Target, a bacterial TfoX N-terminal domain-containing protein: MAYDEGLEVRIEEALAGREVTKKQMFGGLCFLDRGNMLCGIVKDGRLMLRVGKEAYESVLARPQVVKMDFTGKPMTGLVYIEPAGFEEDRDLKAWLELGLAFTGSLPDK

Starting design, a 63-residue minibinder: DEPPLTKLQEKFLKELVKKYGEKNKAKIEKGIRKIAKFNPKGMSDDELGAGLAMFVHAYFKNQ

The predicted pose of the binder on its target:
């Protein structure tokens, strides 16, 4: 098991009071907002964040955001955020709120 | 006993095999099938992509 348990706690605290569940994936951890995938902790320490199609281009322009392009085709609506982008809890919470703005538009699963 | 892959799953299998080689085809297929089981209520295209990213990080370390 190789995901950052410290980051897990930070995410749990930022999402306190929300209907969020967790699922382990390949040594990482995925957080689901009402059954819809919100974010994930990847093995290398980056935060994977689901921002949706509308926000995608503007989010990619921000510092510390990395395009997900592991198959040779971009994964529109998904980004990596480098650890430097969420060192402060307020920055982590701001990223998570951006993801929640998208998943909040989705029906319950 | 295993259901056939969806069209999208087959597309990702082909793309990942192209990137990481035929020797990894069985491992990649198993990874894709395992992702599909994480949310039995259904997986959107970008949720499948998120699972694939985690799989790639675990097995290929962004190689």
């Amino acid at each position: 098991m190789a995901y950052d348990e410290g980051l897990e706690v930070r995410i749990e605290e930022a999402l306190a009071g929300r209907e969020v569940t967790k699922k382990q994936m390949f040594g990482g951890l995925c957080f689901l907002d009402r059954g819809n995938m919100l974010c994930g902790i990847v093995k290398d320490g980056r935060l994977m964040l689901r921002v949706g199609k509308e926000a995608y281009e503007s989010v990619l322009a921000r510092p510390q955001v990395v395009k997900m392009d592991f198959t040779g085709k971009p994964m529109t609506g998904l980004v990596y955020i480098e650890p430097a982008g969420f060192e402060e809890d307020r920055d982590l919470k701001a990223w998570l709120e951006l993801g929640l703005a998208f998943t909040g538009s989705l029906p319950d699963k | 006993d295993e259901p056939p892959l969806t069209k999208l799953q087959e597309k990702f299998l082909k793309e990942l095999v192209k990137k990481y080689g035929e020797k990894n085809k069985a491992k990649i297929e198993k990874g894709i099938r395992k992702i599909a089981k994480f949310n039995p209520k259904g997986m959107s295209d970008d949720e499948l992509g998120a699972g694939l990213a985690m799989f790639v990080h675990a097995y290929f370390k962004n190689q």

The target's site consists of strands bearing Met25, Cys30, Met37, Val42, Met48 and Tyr80, and loops bearing Phe26 and Phe70. Its charged residues include Lys23, Arg50, Lys73 and Lys109. Binder helix 1 meets the Phe70 loop, helix 2 lies by Met25 and Phe26, and helix 3 crosses the strands.

All structures here are computed, and each outcome comes from comparing predicted interfaces rather than from measurement. Each trial edits the incumbent, the best binder so far.

## Trial 1: Asn39Gln/Phe55Gly

Binder loop residue Asn39 grazes target Leu32, Gly35 and Lys109, while Phe55 in helix 3 rests against target Phe26. Compared with the incumbent, the pair produces looser predicted binding and is dropped. Gln39 has no stable partner, and Gly55 hardly reaches Phe26. Losing an aromatic ring and putting flexible glycine in a helix are plausible costs, though neither edit is isolated.

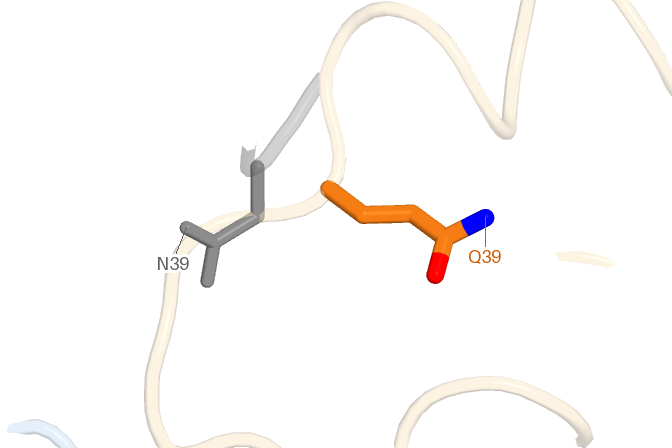
Asn39Gln, with the old binder laid onto the new pose, the old side chain gray and the new orange; target residues, blue in close-ups, are too distant to appear. Here and below, any dashes link polar atoms that lie close in one sampled model; the text counts only contacts that most of the models share.

## Trial 2: Asn39Ile/Ala58Leu

Lightly engaged Asn39 changes again, along with helix 3 residue Ala58, which touches target Phe26. The variant's affinity is estimated to be close to that of the incumbent, which stays. Ile39 only brushes target Met25, and Leu58 still meets Phe26, so the added hydrophobic bulk seems to find little new surface to bury.

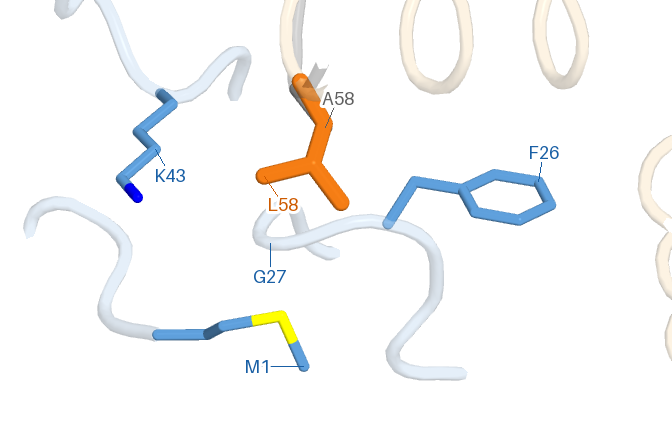
Ala58Leu beside target Met1, Phe26, Gly27 and Lys43.

## Trial 3: Phe38Ile/Phe55Leu

Phe38 in helix 2 lies against target Gln24 and Met25, its backbone hydrogen-bonded to Lys23; binder Phe55 contacts target Phe26. Judged against the incumbent, the edits confer essentially no change in modelled binding and are not kept. Ile38 contacts Lys23 and Met25, and Leu55 retains Phe26. Neither position appears to need an aromatic ring.

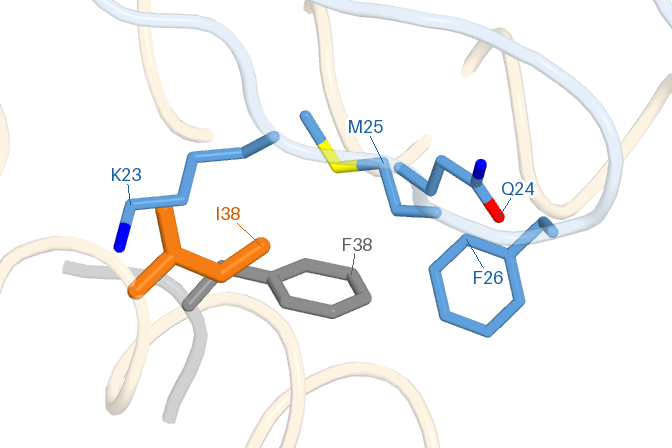
Phe38Ile with target Lys23, Gln24, Met25 and Phe26.

## Trial 4: Phe12His/Pro40Lys/Glu47Asp

Phe12 in helix 1 touches target Met75, and binder loop residue Pro40 has no lasting contact. Glu47 in helix 3 lies against target Met37, hydrogen-bonds to its backbone and forms salt bridges with Arg50 and Lys109. The set is predicted to disfavor binding and is discarded.

Neither His12 nor Lys40 engages the target steadily. Asp47 keeps the hydrogen bond and the Lys109 bridge but loses Arg50, probably because it is shorter. That loss and the missing Phe12 packing may both contribute.

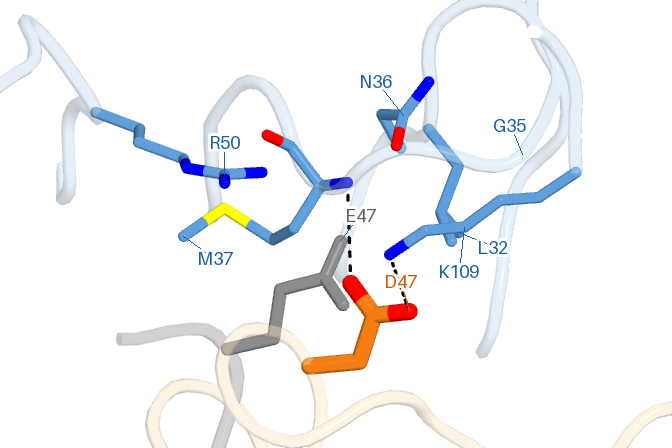
Glu47Asp among target residues including Met37, Arg50 and Lys109.

## Trial 5: Lys19Arg/Phe38Glu

Lys19 in helix 1 touches target Phe70 and hydrogen-bonds to its backbone, while binder Phe38 lies along target Lys23, Gln24 and Met25. The pair produces tighter computed binding than the incumbent and is carried forward.

Arg19 bonds to the backbone of target Asp69 and stretches along Phe70, Thr71 and Gly72. Glu38 gives up packing but keeps the backbone bond to Lys23. Binder Tyr20 and Asn39 gain hydrogen bonds to target Phe70 and Lys23, respectively. Arginine's broad guanidinium group may suit the loop backbone, and glutamate the nearby positive charge, but their shares are unknown.

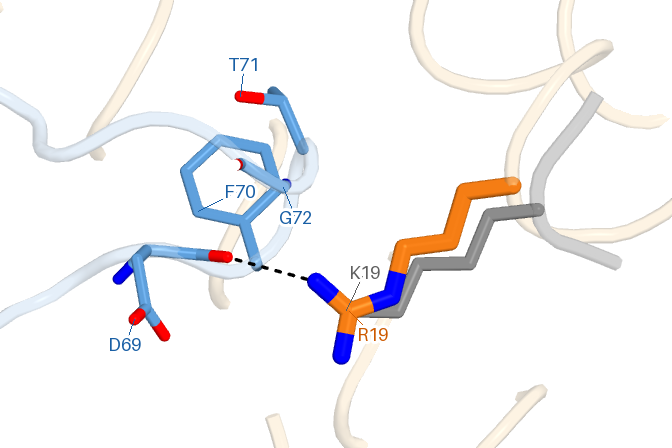
Lys19Arg with target Asp69, Phe70, Thr71 and Gly72.

## Trial 6: Arg19Leu/Tyr20Glu/Phe55Lys

Arg19 and Tyr20 in helix 1 hydrogen-bond to the backbone of the target's Phe70 loop, and binder Phe55 leans on target Phe26. Affinity is estimated to be far lower than that of the incumbent, which stands. The variant cannot be placed reliably on the target, so its contacts are unknown. Possibly it forfeits the loop bonds while forcing a charge against hydrophobic Phe26.

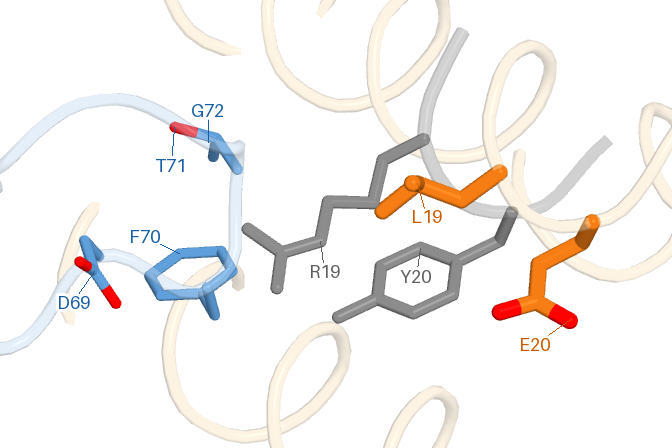
Arg19Leu/Tyr20Glu laid onto the earlier design's pose, beside target Asp69, Phe70, Thr71 and Gly72.

## Trial 7: Ala50Gly/Gly51Tyr

In helix 3, Ala50 contacts target Met37, and Gly51 skims target Met25 and Phe26. Judged against the incumbent, the edits confer improved predicted binding, and both are adopted. Tyr51 spreads over target Lys23, Met25, Cys30 and Met37, while Gly50 makes only faint contact. The ring probably fills vacant space over these sulfur-containing side chains, with glycine perhaps making room.

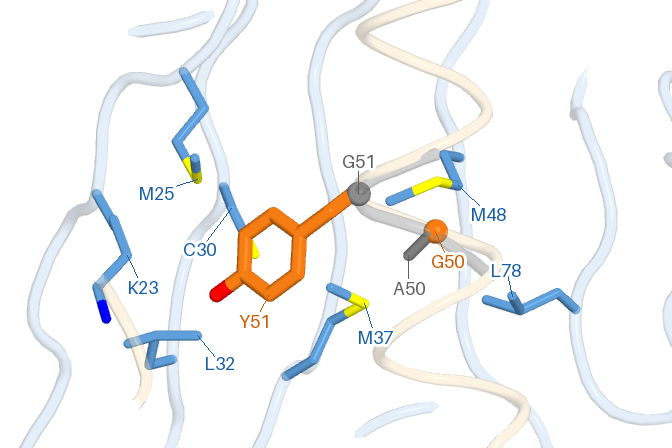
Ala50Gly/Gly51Tyr near target Lys23, Met25, Cys30, Met37 and Met48.

## Trial 8: Glu38Phe/Val56Ile

Binder Glu38 now touches target Met25 as well as bonding to Lys23, and Val56 in helix 3 meets target Phe70. The edits are expected to disfavor binding and are set aside. Phe38 contacts Lys23 and Met25 without the backbone bond, Ile56 stays on Phe70, and binder Tyr51 loses Lys23. The restored ring may disturb the packing around Tyr51, although Ile56 could also be responsible.

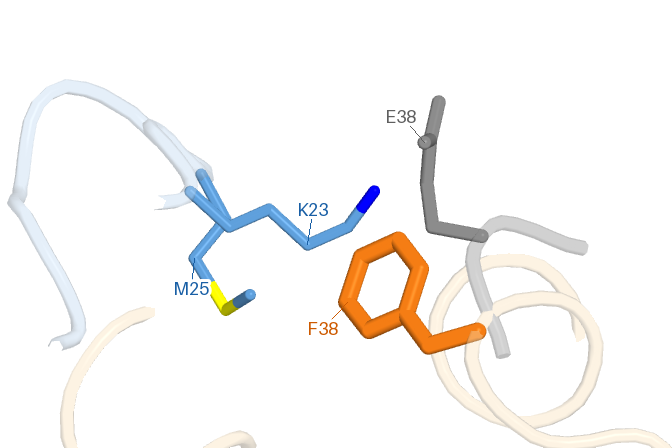
Glu38Phe with target Lys23 and Met25.

## Trial 9: Asn39Asp/Asp46Leu

Binder Asn39 hydrogen-bonds to target Lys23. Asp46 in helix 3 forms a salt bridge with target Arg50 and touches Leu78. The pair produces looser modelled binding than the incumbent and is dropped. Asp39 pairs with target Lys109 instead, and Leu46 turns to target Met75, Thr76 and Gly77. Arg50 loses both that bridge and its hydrogen bond with binder Ser44, which the new contacts apparently cannot repay.

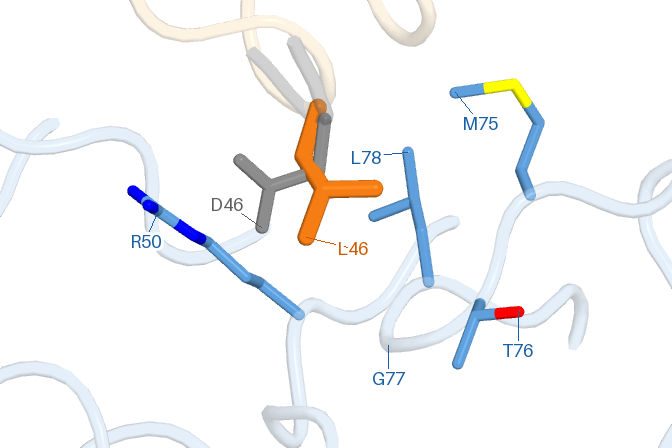
Asp46Leu with target Arg50, Met75, Thr76, Gly77 and Leu78.

## Trial 10: Phe12Arg/Glu47Ala/Tyr59Leu

Binder Phe12 covers target Thr71 and Met75, Glu47 holds target Met37, Arg50 and Lys109, and Tyr59 in helix 3 grazes target Phe26. The variant's affinity is estimated to be much lower than that of the incumbent, which remains. Arg12 and Leu59 find no stable partners, and Ala47 merely brushes target Gly35. As in trial 4, positions 12 and 47 lose contacts together; removing the carboxylate entirely may explain the larger drop.

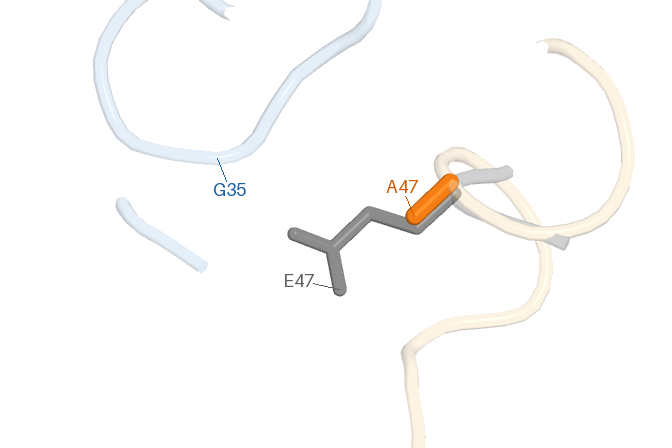
Glu47Ala near target Gly35, with the old binder laid onto the new pose.

## Trial 11: Tyr51Gln/Met54Tyr

In helix 3, Tyr51 covers target Lys23, Met25, Cys30 and Met37, while Met54 nestles among target Phe26, Gly28, Leu29, Cys30 and Gly40. The edits are computed to disfavor binding and are not kept.

Gln51 retains only Met25. Tyr54 packs widely, reaching target Val42 and Met48, and hydrogen-bonds to the backbone of target Leu29 and Ile41. Either losing the ring at 51 outweighs these gains, or rigid tyrosine fits at 54 less comfortably than its contacts suggest.

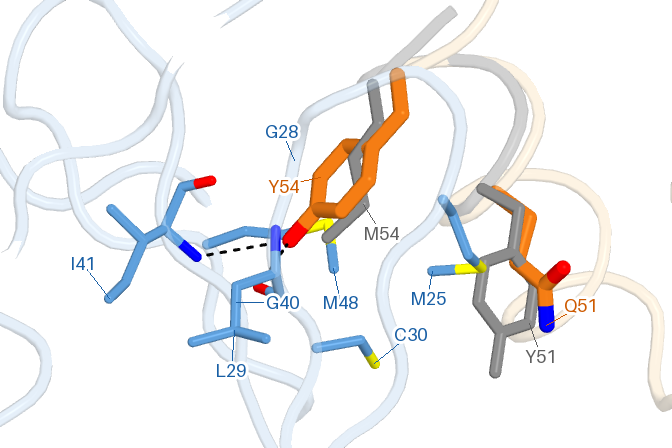
Tyr51Gln/Met54Tyr among target residues including Met25, Leu29, Cys30, Ile41 and Met48.

## Trial 12: Gly49Ala/Met54Ala

Gly49 in helix 3 lightly touches target Phe70, Met75 and Leu78, and binder Met54 occupies the patch around target Cys30 and Gly40. The pair strongly disfavors predicted binding and is discarded. Ala49 meets Met75, and Ala54 only target Met48. The binder shifts, losing the salt bridge from its Glu15 to target Lys73. Methionine probably helps seat helix 3, though the added methyl at 49 could also displace it.

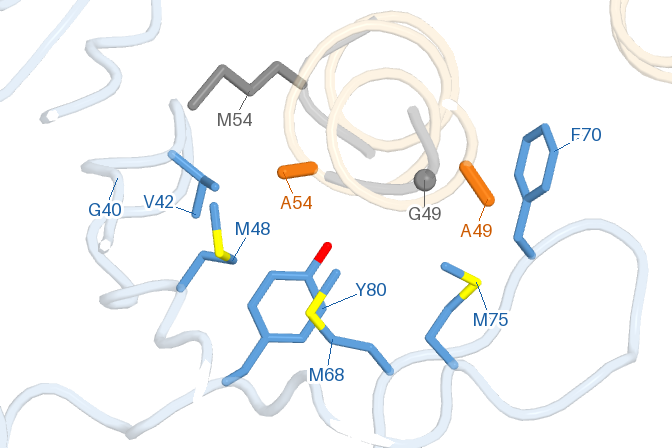
Gly49Ala/Met54Ala near target Gly40, Val42, Met48, Phe70 and Met75.

## Trial 13: Val17Thr/Gly42Ala/His57Ile

Val17 in helix 1 has no lasting target contact, and binder loop residue Gly42 grazes target Lys109. His57 in helix 3 touches target Val42 and hydrogen-bonds to Tyr80. Compared with the incumbent, the set produces tighter predicted binding, and all three edits are carried forward.

Ile57 lies against target Val42, Lys43 and Tyr80, the backbone of binder Ala42 bonds to Lys109, and Thr17 remains unengaged. Hydrophobic packing at 57, a better-anchored loop, or both may account for the gain.

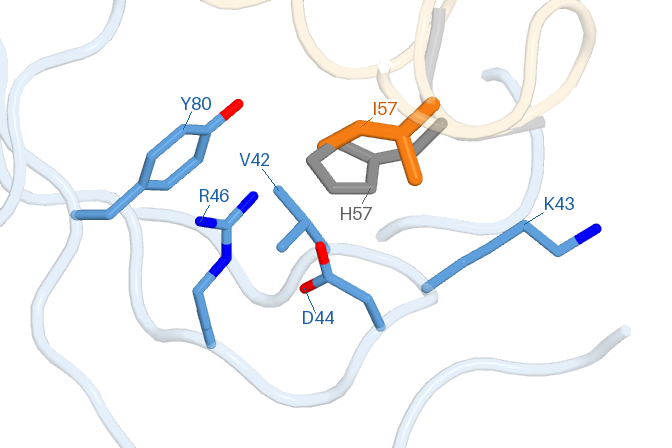
His57Ile with target Val42, Lys43, Asp44, Arg46 and Tyr80.

## Trial 14: Lys7Pro/Gly31Ala

Lys7 in helix 1 has no stable target partner, and Gly31 in helix 2 just reaches target Phe26. Affinity is estimated to be near that of the incumbent, which stays. Pro7 is likewise unengaged, while Ala31 settles against Phe26. One extra methyl there seems to matter little.

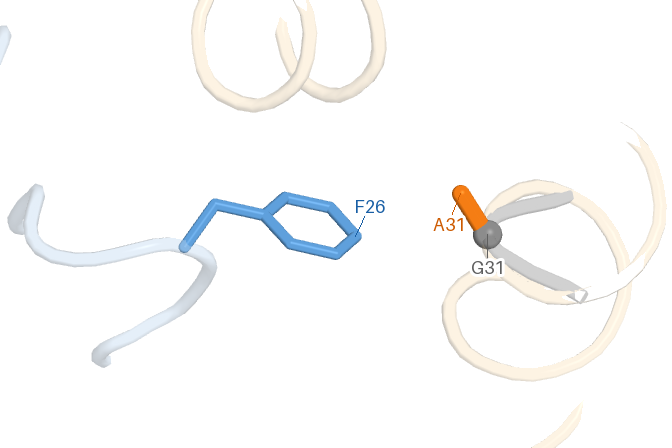
Gly31Ala beside target Phe26.

## Trial 15: Gly31Ala/Asn39Ala

Binder Gly31, at the edge of target Phe26, now changes with Asn39, which rests on target Lys23. Judged against the incumbent, the pair confers greatly diminished modelled binding and is dropped.

Ala31 again meets Phe26, but Ala39 only skims target Lys23 and Met25, and binder Lys41 loses its hold on target Lys109. Since Gly31Ala is tolerated in trial 14, Asn39Ala is the likelier cause, perhaps by unsettling the loop. Isoleucine is tolerated at 39 in an earlier design, so size or context may matter more than the amide.

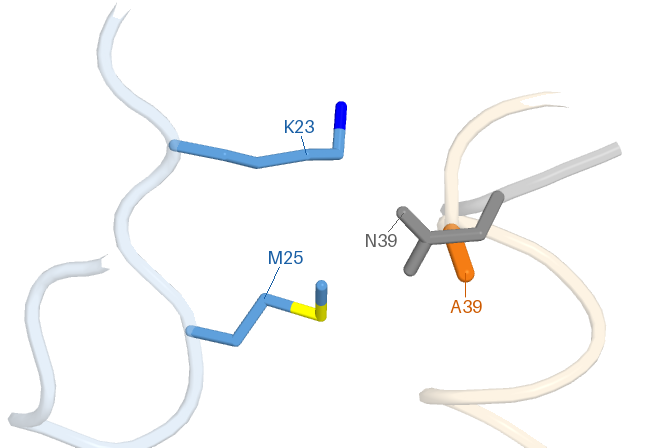
Asn39Ala with target Lys23 and Met25.

## Trial 16: Glu2Leu/Gly31Ala

Glu2, in the binder's opening loop, makes no lasting target contact, and Gly31 brushes target Phe26. The edits have a neutral influence on predicted binding and are not adopted. Leu2 finds no partner and Ala31 contacts Phe26, further suggesting that Asn39Ala drives the drop in trial 15.

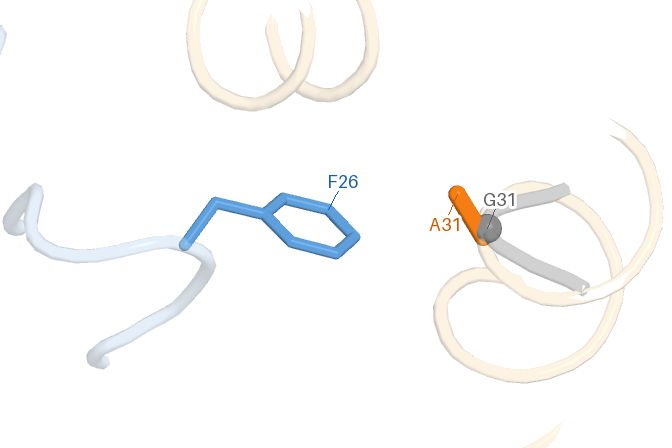
Gly31Ala with target Phe26.

## The resulting design

The best design carries Val17Thr/Lys19Arg/Phe38Glu/Gly42Ala/Ala50Gly/Gly51Tyr/His57Ile, from trials 5, 7 and 13. It is predicted to bind far better than the start, with a confidently modelled interface.

Final sequence: DEPPLTKLQEKFLKELTKRYGEKNKAKIEKGIRKIAKENPKAMSDDELGGYLAMFVIAYFKNQ

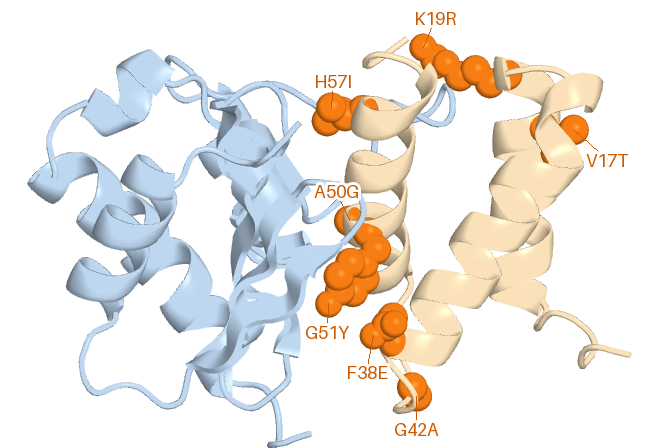
The whole final complex, with the target pale blue, the binder pale orange and side chains that differ from the start as orange spheres.

## What this target wants

Because the edits come in groups, single-position preferences are inferences. The predictions favor a hydrophobic face on binder helix 3: an aromatic at 51 over target Met25, Cys30 and Met37, methionine at 54 against target Cys30 and Gly40, phenylalanine or leucine at 55 on target Phe26, and isoleucine at 57 by target Val42 and Tyr80.

They also favor binder Asp46 and Glu47 facing target Arg50, with glutamate long enough to bridge both it and Lys109. On helix 1, they favor Phe12 against target Met75, with Arg19 and Tyr20 bonding to the backbone of the target's Phe70 loop. Binder Glu38 and Asn39 suit the region around target Lys23.

The changes to avoid, by these predictions, are removing or shortening the acids at 46 and 47, cutting 39 or 54 down to alanine, placing glycine or lysine at 55, and putting polar side chains in place of Phe12 or Tyr51. Extra bulk at 31 or 58 brings no evident predicted gain.